Engineer: One acidic residue stands out on this binding site: an aspartate at the edge of a surface made mostly of isoleucine, leucine and valine. The target is holo-[acyl-carrier-protein] synthase from the Parcubacteria group, and the binder is a small protein of 63 residues.
Target sequence: MIGIDIADIKRFKKIKQEDFSLWEKVFTDSEWEYCFNKPNPSQHLAGIFASKEAVMKAVGSDIMKRYDLIEVTHDGNGKPNVVLKTKEIHKLEISISHDGGLAIAVAIKIK
Starting design: DDDDDDDDDSFLLRDFRRIAEKLDKRIRKILKNNGDNDDDVDKILEEVYSLLKKELRRYLRIR

A model of the two together, with the target as the first chain:
């Protein structure tokens, strides 16, 4: 199954690093640190948010609105990966793109 | 009402085409690394394009 989501980067422009308590239901500590260690945190926040929405669409009702069950990580080359904290193991790949002030994410269930 | 709608549709199609091309390259790489055959890759990409078009239309209607 496949999920796609689009998030407007402007939605995240006013978020400051000290605002974590307002957003901790959506972003993990690790995701927050990753974003705010980058020059443009709002771009990366939007990308992670869109990724979680896309993952929810790809997996379905079991994880809808459960941002806490989804963690987006990045390897040493910056490649995004998704970790699901569900009882069932789902293998997912994600791709994140930024274009025209938008973050676009695709999540694909793989074998 | 007629002319302005046409301009908006043109702008959407240009954005769709550019975004679809980026996703096509990335998704093909993911699927080939996963061992999917060409027929399955094409089917998955068709679904991706359909979903992308739907999401772009929804986004533009909110604007």
């Amino acid at each position: 199954m496949i999920g796609i989501d689009i998030a407007d980067i402007k939605r995240f422009k006013k978020i400051k690093q000290e605002d974590f308590s307002l957003w901790e239901k959506v972003f993990t500590d690790s995701e927050w640190e990753y974003c705010f260690n980058k020059p443009n945190p709002s771009q990366h926040l939007a990308g992670i948010f869109a990724s979680k929405e896309a993952v929810m669409k790809a997996v379905g009702s079991d994880i809808m609105k459960r941002y806490d069950l989804i963690e987006v990580t990045h390897d040493g080359n910056g490649k995004p990966n998704v970790v699901l904290k569900t009882k069932e193991i789902h293998k997912l790949e994600i791709s994140i793109s930024h274009d025209g002030g938008l973050a676009i994410a695709v999540a694909i269930k793989i074998k | 009402d007629d002319d302005d709608d046409d301009d908006d549709d043109s702008f959407l199609l240009r954005d769709f085409r550019r975004i679809a091309e980026k996703l096509d390259k990335r998704i093909r790489k993911i699927l080939k690394n996963n061992g999917d055959n060409d027929d399955d890759v094409d089917k998955i990409l068709e679904e991706v394009y359909s979903l992308l078009k739907k999401e772009l239309r929804r986004y533009l209607r909110i604007r």
Which aspartate is it, and how does the starting design meet it?

Analyst: It is the target's Asp99. The binder's first helix brings two basic residues to it, Arg18 and Lys22, and both form salt bridges. Around it lies a greasy sheet: target Ile2, Ile4 and Ile6 face the binder's second helix, while Ile104, Val106 and Ile108 face the first. Nothing here is measured in a laboratory; the structures and the effects of every substitution are a structure prediction model's output.

Engineer: The first round is Tyr59His, on the second helix. The binder's Tyr59 hydrogen-bonds to target Asp8 and packs against Asp8 and Leu102. Is the variant predicted to bind less well than the running best, which for now is the starting design?

Analyst: No, comparable binding is predicted, so the starting design stays the running best. His59 rests on target Ile6 and Ala7 instead, and the contacts with Asp8 and Leu102 are gone. The inference is that the hydrogen bond to Asp8 is not essential in this design.

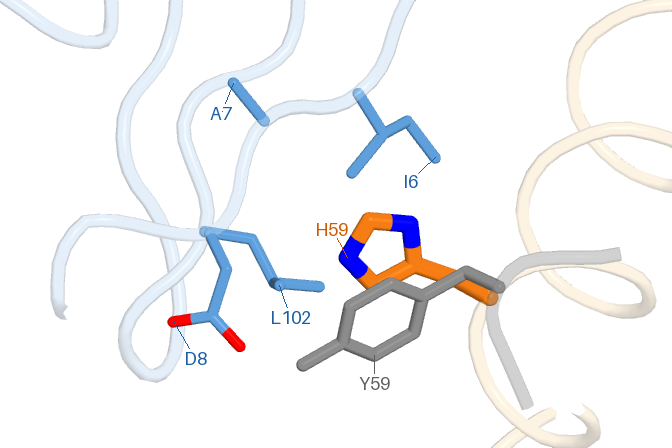
Close-up of Tyr59His, with the old side chain in gray, the new one in orange and the target's Ile6, Ala7, Asp8 and Leu102 in blue. Throughout, dashed lines are the polar contacts of just the one model drawn; only those that persist from model to model count as bonds in the text.

Engineer: The next round returns to that position and adds a second substitution: Ile30Thr with Tyr59Thr. The binder's Ile30, on the first helix, packs against target Glu93. Does predicted binding go down after this pair?

Analyst: No, it stays level in the prediction, and the running best is unchanged. Thr30 still packs against target Glu93, and Thr59 touches Ile6 and Leu102 but loses Asp8. Threonine is smaller than either original residue, yet it keeps part of each contact, which may be why the pair is tolerated.

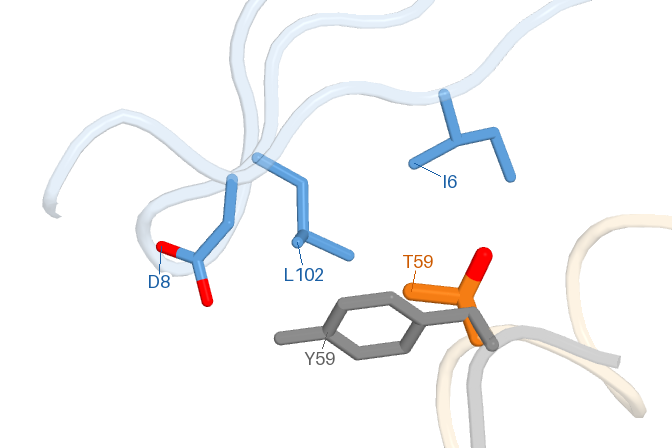
Close-up of Tyr59Thr, with the target's Ile6, Asp8 and Leu102.

Engineer: Now Arg18Glu with Leu52Gln. Arg18 packs against target Asp99 and forms a salt bridge with it. Leu52, on the second helix, only grazes target Ile4, Ile6 and Ile104. I'm worried this pair might wreck predicted binding. Should I be?

Analyst: Yes, binding is predicted to worsen, so the starting design is kept. The model does not settle on a reliable placement for the variant, so no new contacts can be read. A glutamate facing Asp99 would put two negative charges together, a plausible cause, but glutamine also brings polarity to a greasy patch. The round cannot separate the two.

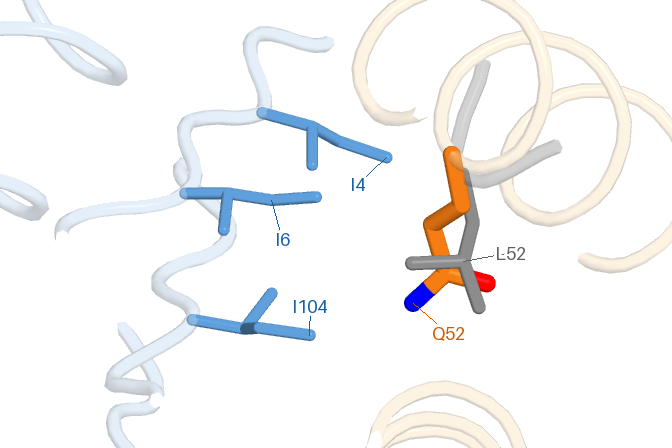
Close-up of Leu52Gln, with the target's Ile4, Ile6 and Ile104.

Engineer: The next pair is Lys22Ala with Asn34Leu, both on the first helix. Lys22 holds a salt bridge to target Asp99, and Asn34 packs against target Ile110. Does this improve, impair or maintain predicted binding?

Analyst: It likely impairs it, and the running best does not move. Ala22 merely brushes target Ser97, while Leu34 still packs against Ile110. The binder's Arg26 gains a hydrogen bond to Ser95. Losing a positive charge near Asp99 may contribute, but Asn34Leu changes at the same time, so the blame stays shared.

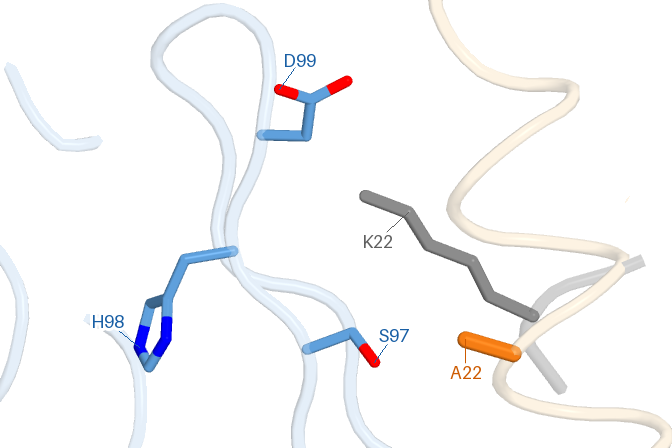
Close-up of Lys22Ala, with the target's Ser97, His98 and Asp99.

Engineer: A single substitution next: Val48Ile, on the second helix. Val48 packs against target Ile2 and Ile4. Is binding predicted to be weaker than the running best's?

Analyst: No, comparable binding is predicted, and the starting design remains the reference. Ile48 keeps Ile2 and Ile4 and reaches Val106 as well. Elsewhere, the binder's Leu12 now packs against target Leu102 and Phe16 against Ile104, but Leu56 loses Ile6 and the binder's Asp15 comes close to the like-charged Asp99. Isoleucine is only slightly larger than valine and just as greasy, which fits a level result.

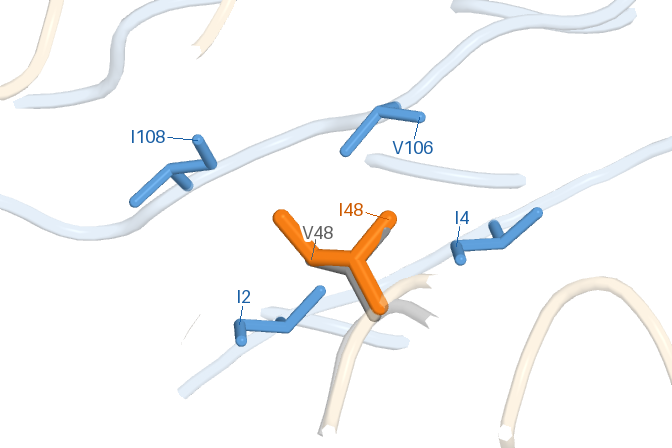
Close-up of Val48Ile, with the target's Ile2, Ile4, Val106 and Ile108.

Engineer: Then Ile30Tyr with Ile44Thr. Ile30 packs against target Glu93, and Ile44, on the second helix, against target Ile2. After these two, is predicted binding going down?

Analyst: Yes, it goes down in the prediction, and neither substitution is carried forward. Tyr30 still packs against Glu93, but Thr44 hardly reaches Ile2. The binder's Ile27 also loses Val106, and Asp15 sits near the like-charged Asp99, while Arg26 gains a hydrogen bond to Ser95. Threonine's smaller, more polar side chain suits greasy Ile2 less well, though the larger tyrosine may matter too.

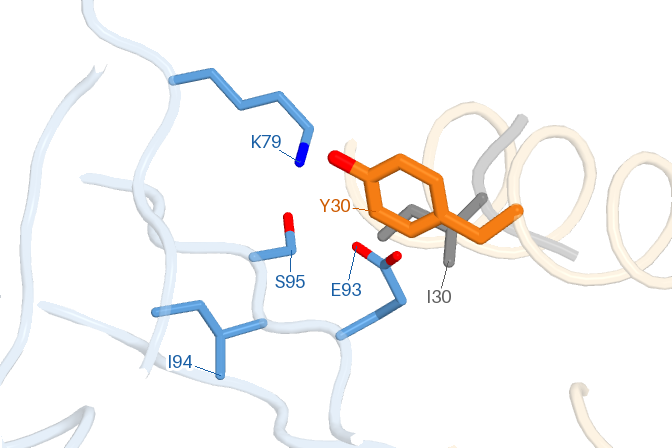
Close-up of Ile30Tyr, with the target's Lys79, Glu93, Ile94 and Ser95.

Engineer: Next is Glu47Phe, on the second helix. Glu47 packs against target Ile2, so a greasy aromatic ring looks like a natural partner. Still, I'm worried it might hurt predicted binding. Should I be?

Analyst: Yes, binding is predicted to worsen, and the starting design stays in front. Phe47 packs against Ile2 just as Glu47 does, so the listed contacts do not explain the loss. A greasy match on paper is not enough at this position.

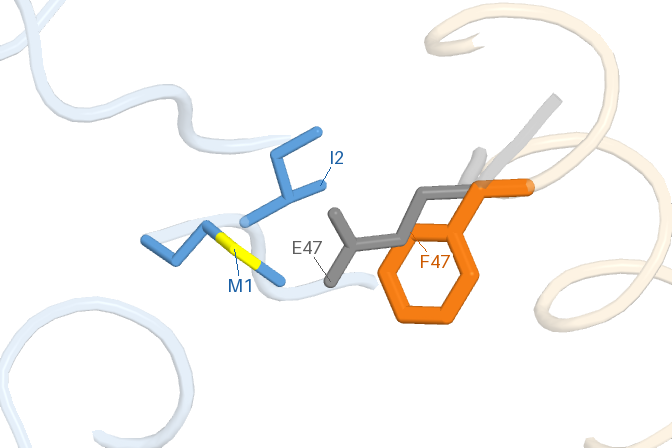
Close-up of Glu47Phe, with the target's Met1 and Ile2.

Engineer: The following round is Arg26Leu, on the first helix. Arg26 packs against target Ser95 and hydrogen-bonds to both Ser97 and the backbone of Ile96. Does the substitution improve, impair or maintain predicted binding?

Analyst: It likely impairs it, so Arg26 is retained. Leu26 still packs against Ser95, but both hydrogen bonds disappear. Leucine's side chain cannot form hydrogen bonds, and that probably accounts for the loss on this more polar stretch of the target.

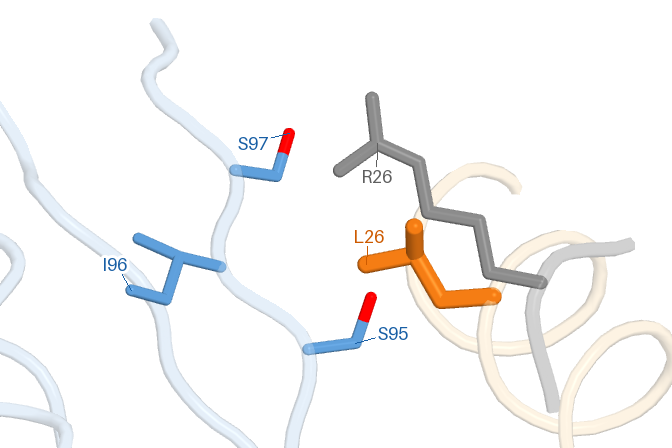
Close-up of Arg26Leu, with the target's Ser95, Ile96 and Ser97.

Engineer: Two neighbors on the second helix change together now: Leu51Phe with Leu52Asp. Leu51 packs against target Ile2 and Ile4, and Leu52 lightly touches Ile4, Ile6 and Ile104. Is this variant predicted to bind less well than the running best?

Analyst: Yes, weaker binding is predicted, and the running best is still the starting design. The variant's placement is too uncertain to give contacts. Aspartate would bring a charge to a greasy patch, a likely handicap, but the larger ring at position 51 could also contribute.

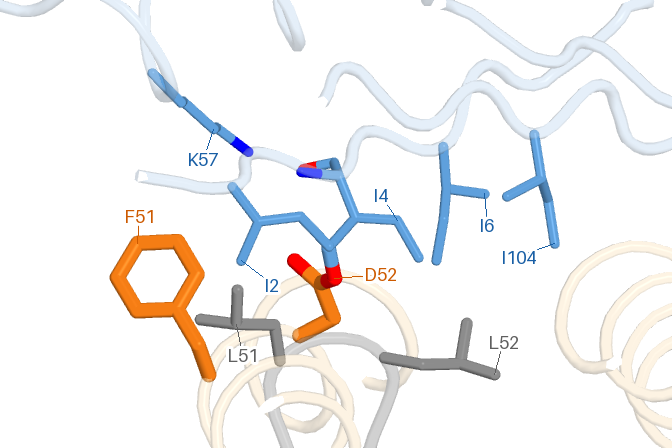
Close-up of Leu51Phe and Leu52Asp, with the target's Ile2, Ile4, Ile6, Lys57 and Ile104.

Engineer: Now Ile27Asn, alone, on the first helix. Ile27 packs against target Val106 and Ile108, so this puts a polar side chain where a greasy one has greasy neighbors. Does predicted binding go down?

Analyst: No, it goes up instead, and by a large margin in the prediction. This variant becomes the running best, and later rounds build on it. Asn27 hydrogen-bonds to target Ser95. Elsewhere, the binder's Leu12 packs against Leu102, and Asp15 hydrogen-bonds to the backbone of Gly101 while sitting near the like-charged Asp99. Leu23 loses Val106. A polar side chain suits nearby Ser95, but that one bond may not explain so large a gain.

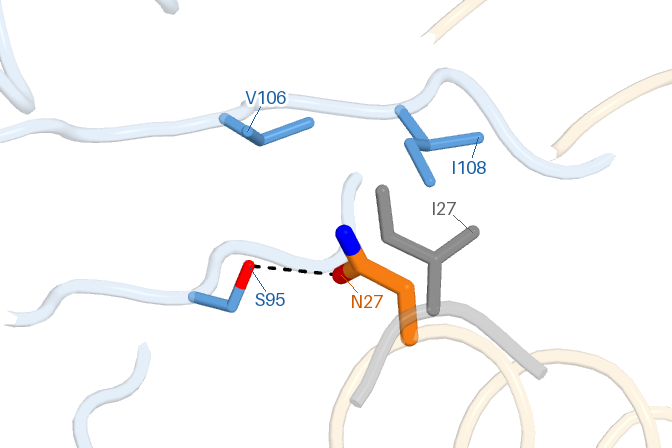
Close-up of Ile27Asn, with the target's Ser95, Val106 and Ile108.

Engineer: On that new background comes Asp2Ala, near the start of the first helix. Asp2 has no steady contact with the target. I'm worried that removing its charge might matter to predicted binding anyway. Should I be?

Analyst: No, the prediction leaves binding about level, and the Ile27Asn design remains the running best. Ala2 has no steady target contact either. A position away from the interface probably has little direct influence.

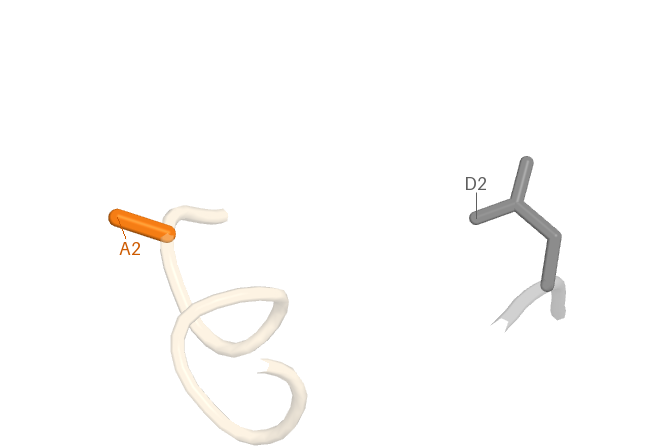
Close-up of Asp2Ala, with the old binder laid onto the new pose and no target residue close enough to be drawn.

Engineer: Back to the second helix, with Ile44Glu and Leu51Met together. In the running best, Ile44 only skims target Ile2, while Leu51 packs against Ile2 and Ile4. Does the pair improve, impair or maintain predicted binding?

Analyst: It likely impairs it, with a large predicted drop, so both original residues stay. No trustworthy contacts emerge for the variant. Glutamate adds a charge near greasy Ile2, while methionine remains greasy but has a different shape. The first change looks chemically harsher, yet the round does not isolate it.

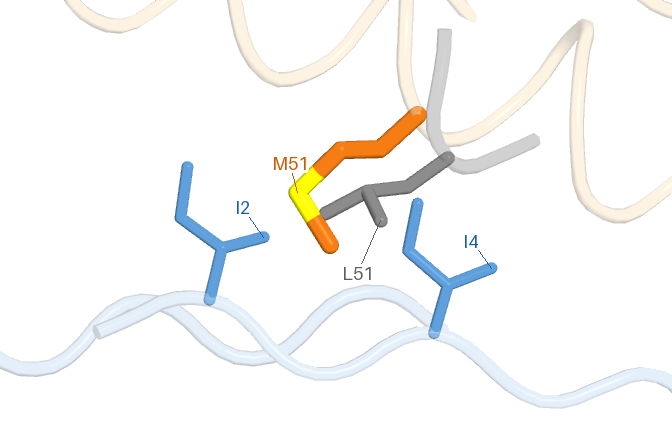
Close-up of Leu51Met, with the target's Ile2 and Ile4.

Engineer: Next, Arg18Asn with Leu51Tyr. Arg18 packs against target Asp99 and pairs with its charge. Leu51 again covers target Ile2 and Ile4. Is binding predicted to be weaker than the running best's?

Analyst: Yes, the prediction is for much weaker binding, and the Ile27Asn design stands. The model gives no dependable new interface. Asparagine has no positive charge to offer Asp99, and tyrosine adds bulk and a polar group beside two isoleucines. Either could be harmful, and their shares are unknown.

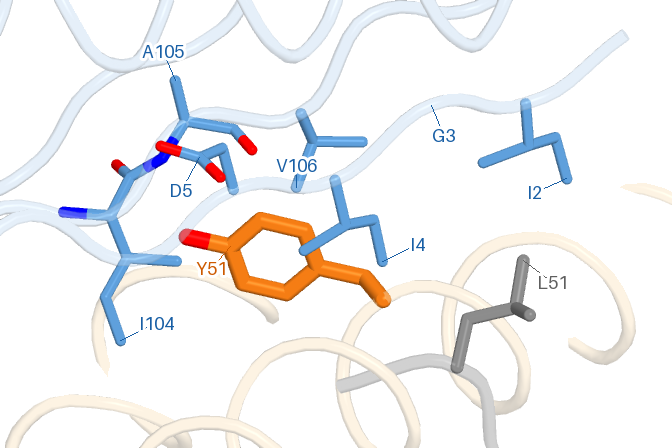
Close-up of Leu51Tyr, with the variant laid onto the earlier design's pose and the target's Ile2, Gly3, Ile4, Asp5, Ile104, Ala105 and Val106.

Engineer: Then Ile19Leu with Leu56Lys. Ile19, on the first helix, packs against target Ser97, His98, Asp99, Leu102 and Ile104. Leu56, on the second, packs against Ile6. After both substitutions, is predicted binding going down?

Analyst: Yes, it goes down sharply in the prediction, and the running best is unchanged. Again, the variant's contacts cannot be read with confidence. Lysine places a positive charge near greasy Ile6, which is a likely problem. Ile19Leu is a milder change in a crowded spot, but it cannot be cleared.

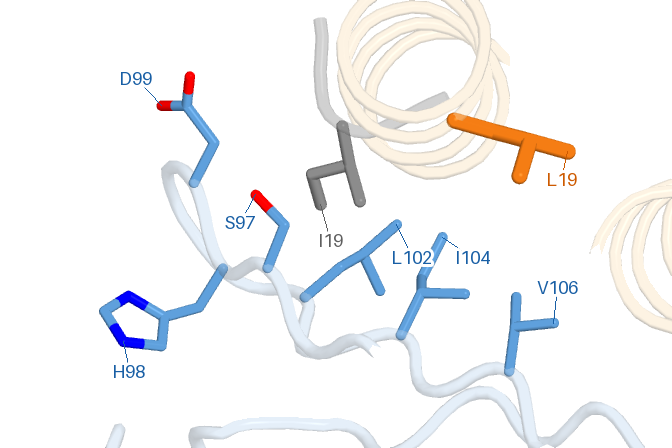
Close-up of Ile19Leu, with the variant laid onto the earlier design's pose and the target's Ser97, His98, Asp99, Leu102, Ile104 and Val106.

Engineer: Leu12Met follows, alone, on the first helix. Leu12 packs against target Leu102, and methionine is greasy too. I'm still worried it might lower predicted binding. Should I be?

Analyst: Yes, binding is predicted to worsen by a large margin, so Leu12 stays. No reliable placement is found for the variant. Both residues are greasy, so neither simple chemistry nor the available contacts explain such a steep drop.

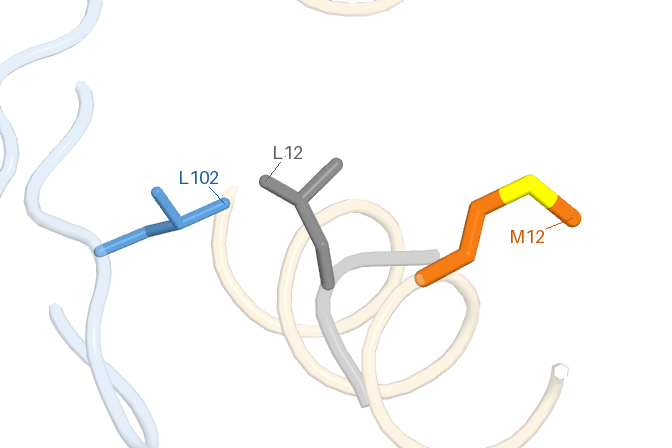
Close-up of Leu12Met, with the variant laid onto the earlier design's pose and the target's Leu102.

Engineer: Now Asp15Val with Asp36Tyr. Asp15, on the first helix, packs against target Asp99, Gly100 and Leu102 and hydrogen-bonds to the backbone of Gly101, but it also sits near the like charge of Asp99. Asp36, in the loop between the helices, has no steady target contact. Does the pair improve, impair or maintain predicted binding?

Analyst: It likely improves it, plainly, and this variant becomes the running best. Val15 packs against Asp99 and Gly100. Tyr36 packs against Ile110, and its side chain hydrogen-bonds to the backbone of Lys111. There are losses as well: the binder's Phe16 leaves Ile6, Arg18 no longer packs against Asp99, and Lys22 gives up its salt bridge there. Relief from like-charge repulsion and the new tyrosine contacts both fit the gain, but their shares are not separated.

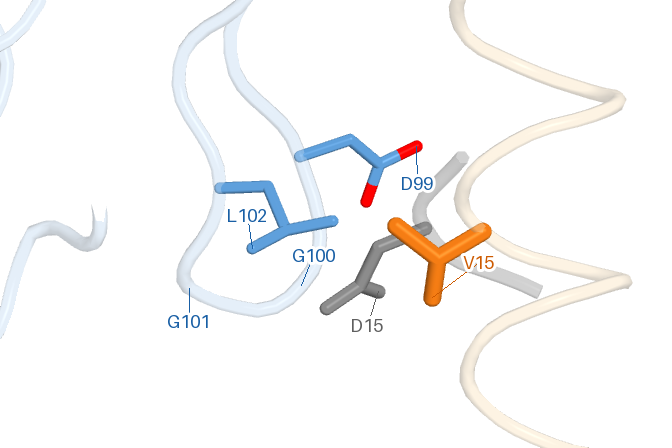
Close-up of Asp15Val, with the target's Asp99, Gly100, Gly101 and Leu102.

Engineer: On this newer background, the round is Phe16Tyr with Tyr59Phe. Phe16 packs against target Ile104. Tyr59 packs against Ile6, Asp8 and Leu102 and hydrogen-bonds to Asp8. Is the variant predicted to bind less well than the running best?

Analyst: Yes, weaker binding is predicted, and the Asp15Val and Asp36Tyr design is kept. Tyr16 has no steady target contact. Phe59 keeps all three packing partners but loses the hydrogen bond to Asp8, since it lacks the hydroxyl group. Both positions lose something, so this round alone does not assign the cause.

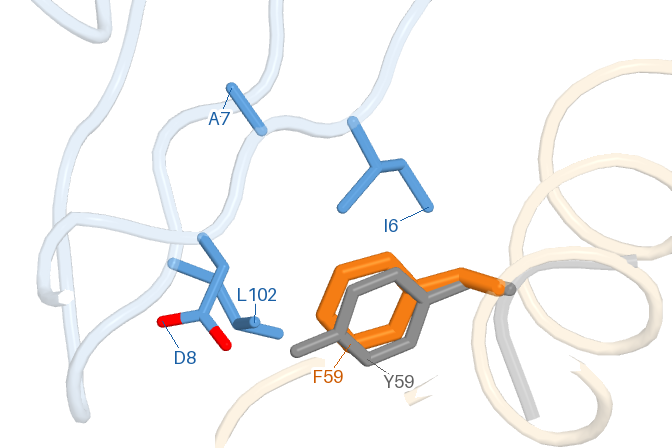
Close-up of Tyr59Phe, with the target's Ile6, Ala7, Asp8 and Leu102.

Engineer: Then Phe16Tyr by itself, with Tyr59 left in place. The old contact is again the packing against target Ile104. Does predicted binding go down?

Analyst: Yes, it goes down by a large margin in the prediction, so Phe16 stays. Tyr16 once more has no steady target contact. This isolates Phe16Tyr as harmful on its own in the model. The added hydroxyl is probably a poor match for greasy Ile104.

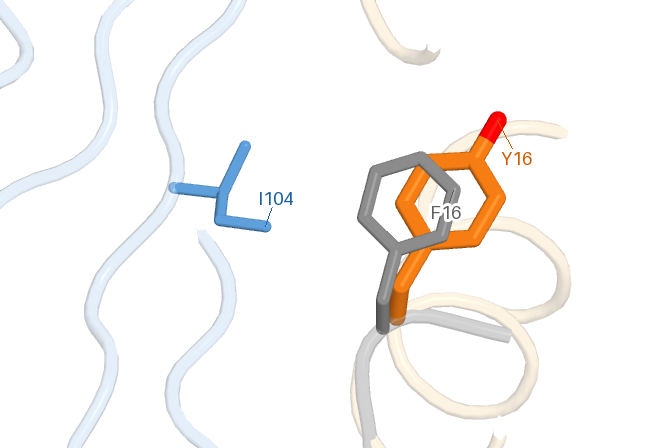
Close-up of Phe16Tyr, with the target's Ile104.

Engineer: Which design stands as the overall best, and what does it carry?

Analyst: It is the one with Ile27Asn, Asp15Val and Asp36Tyr, predicted to be far better than the starting design.
Final design: DDDDDDDDDSFLLRVFRRIAEKLDKRNRKILKNNGYNDDDVDKILEEVYSLLKKELRRYLRIR

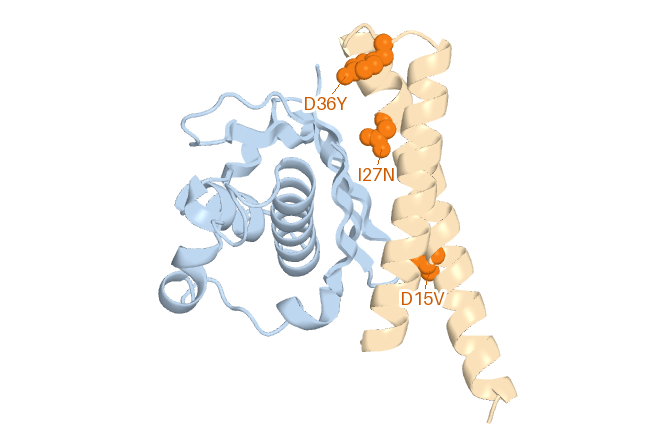
The whole final complex, with the target in pale blue, the binder in pale orange and the side chains that differ from the start as orange spheres.

Engineer: So what does this target want from a binder?

Analyst: The predictions favor a greasy core with polar contacts placed around it. On the first helix, Leu12 and Phe16 meet target Leu102 and Ile104, and even the close relatives methionine and tyrosine are predicted to cost a great deal there. On the second helix, Leu51, Leu52 and Leu56 cover Ile2, Ile4 and Ile6. Every round that alters them is predicted to be worse, though always alongside another change. Position 48 accepts either valine or isoleucine.

Near target Ser95 to Ser97, the predictions favor side chains that can hydrogen-bond: Arg26 over leucine, and Asn27 over isoleucine. Near Asp99, they favor a positive charge at position 18, where glutamate and asparagine both appear in losing pairs. The gain with Asp15Val hints that an acid is best kept away from Asp99, but Asp36Tyr arrives with it. That tyrosine, reaching Ile110 and Lys111, may be useful in its own right.

Tyr59 looks more forgiving: histidine holds level alone, and threonine does so in a pair. The things to avoid are charges facing the isoleucines, acids facing Asp99, and the assumption that more grease always helps, since Glu47Phe is predicted to weaken binding while still touching Ile2.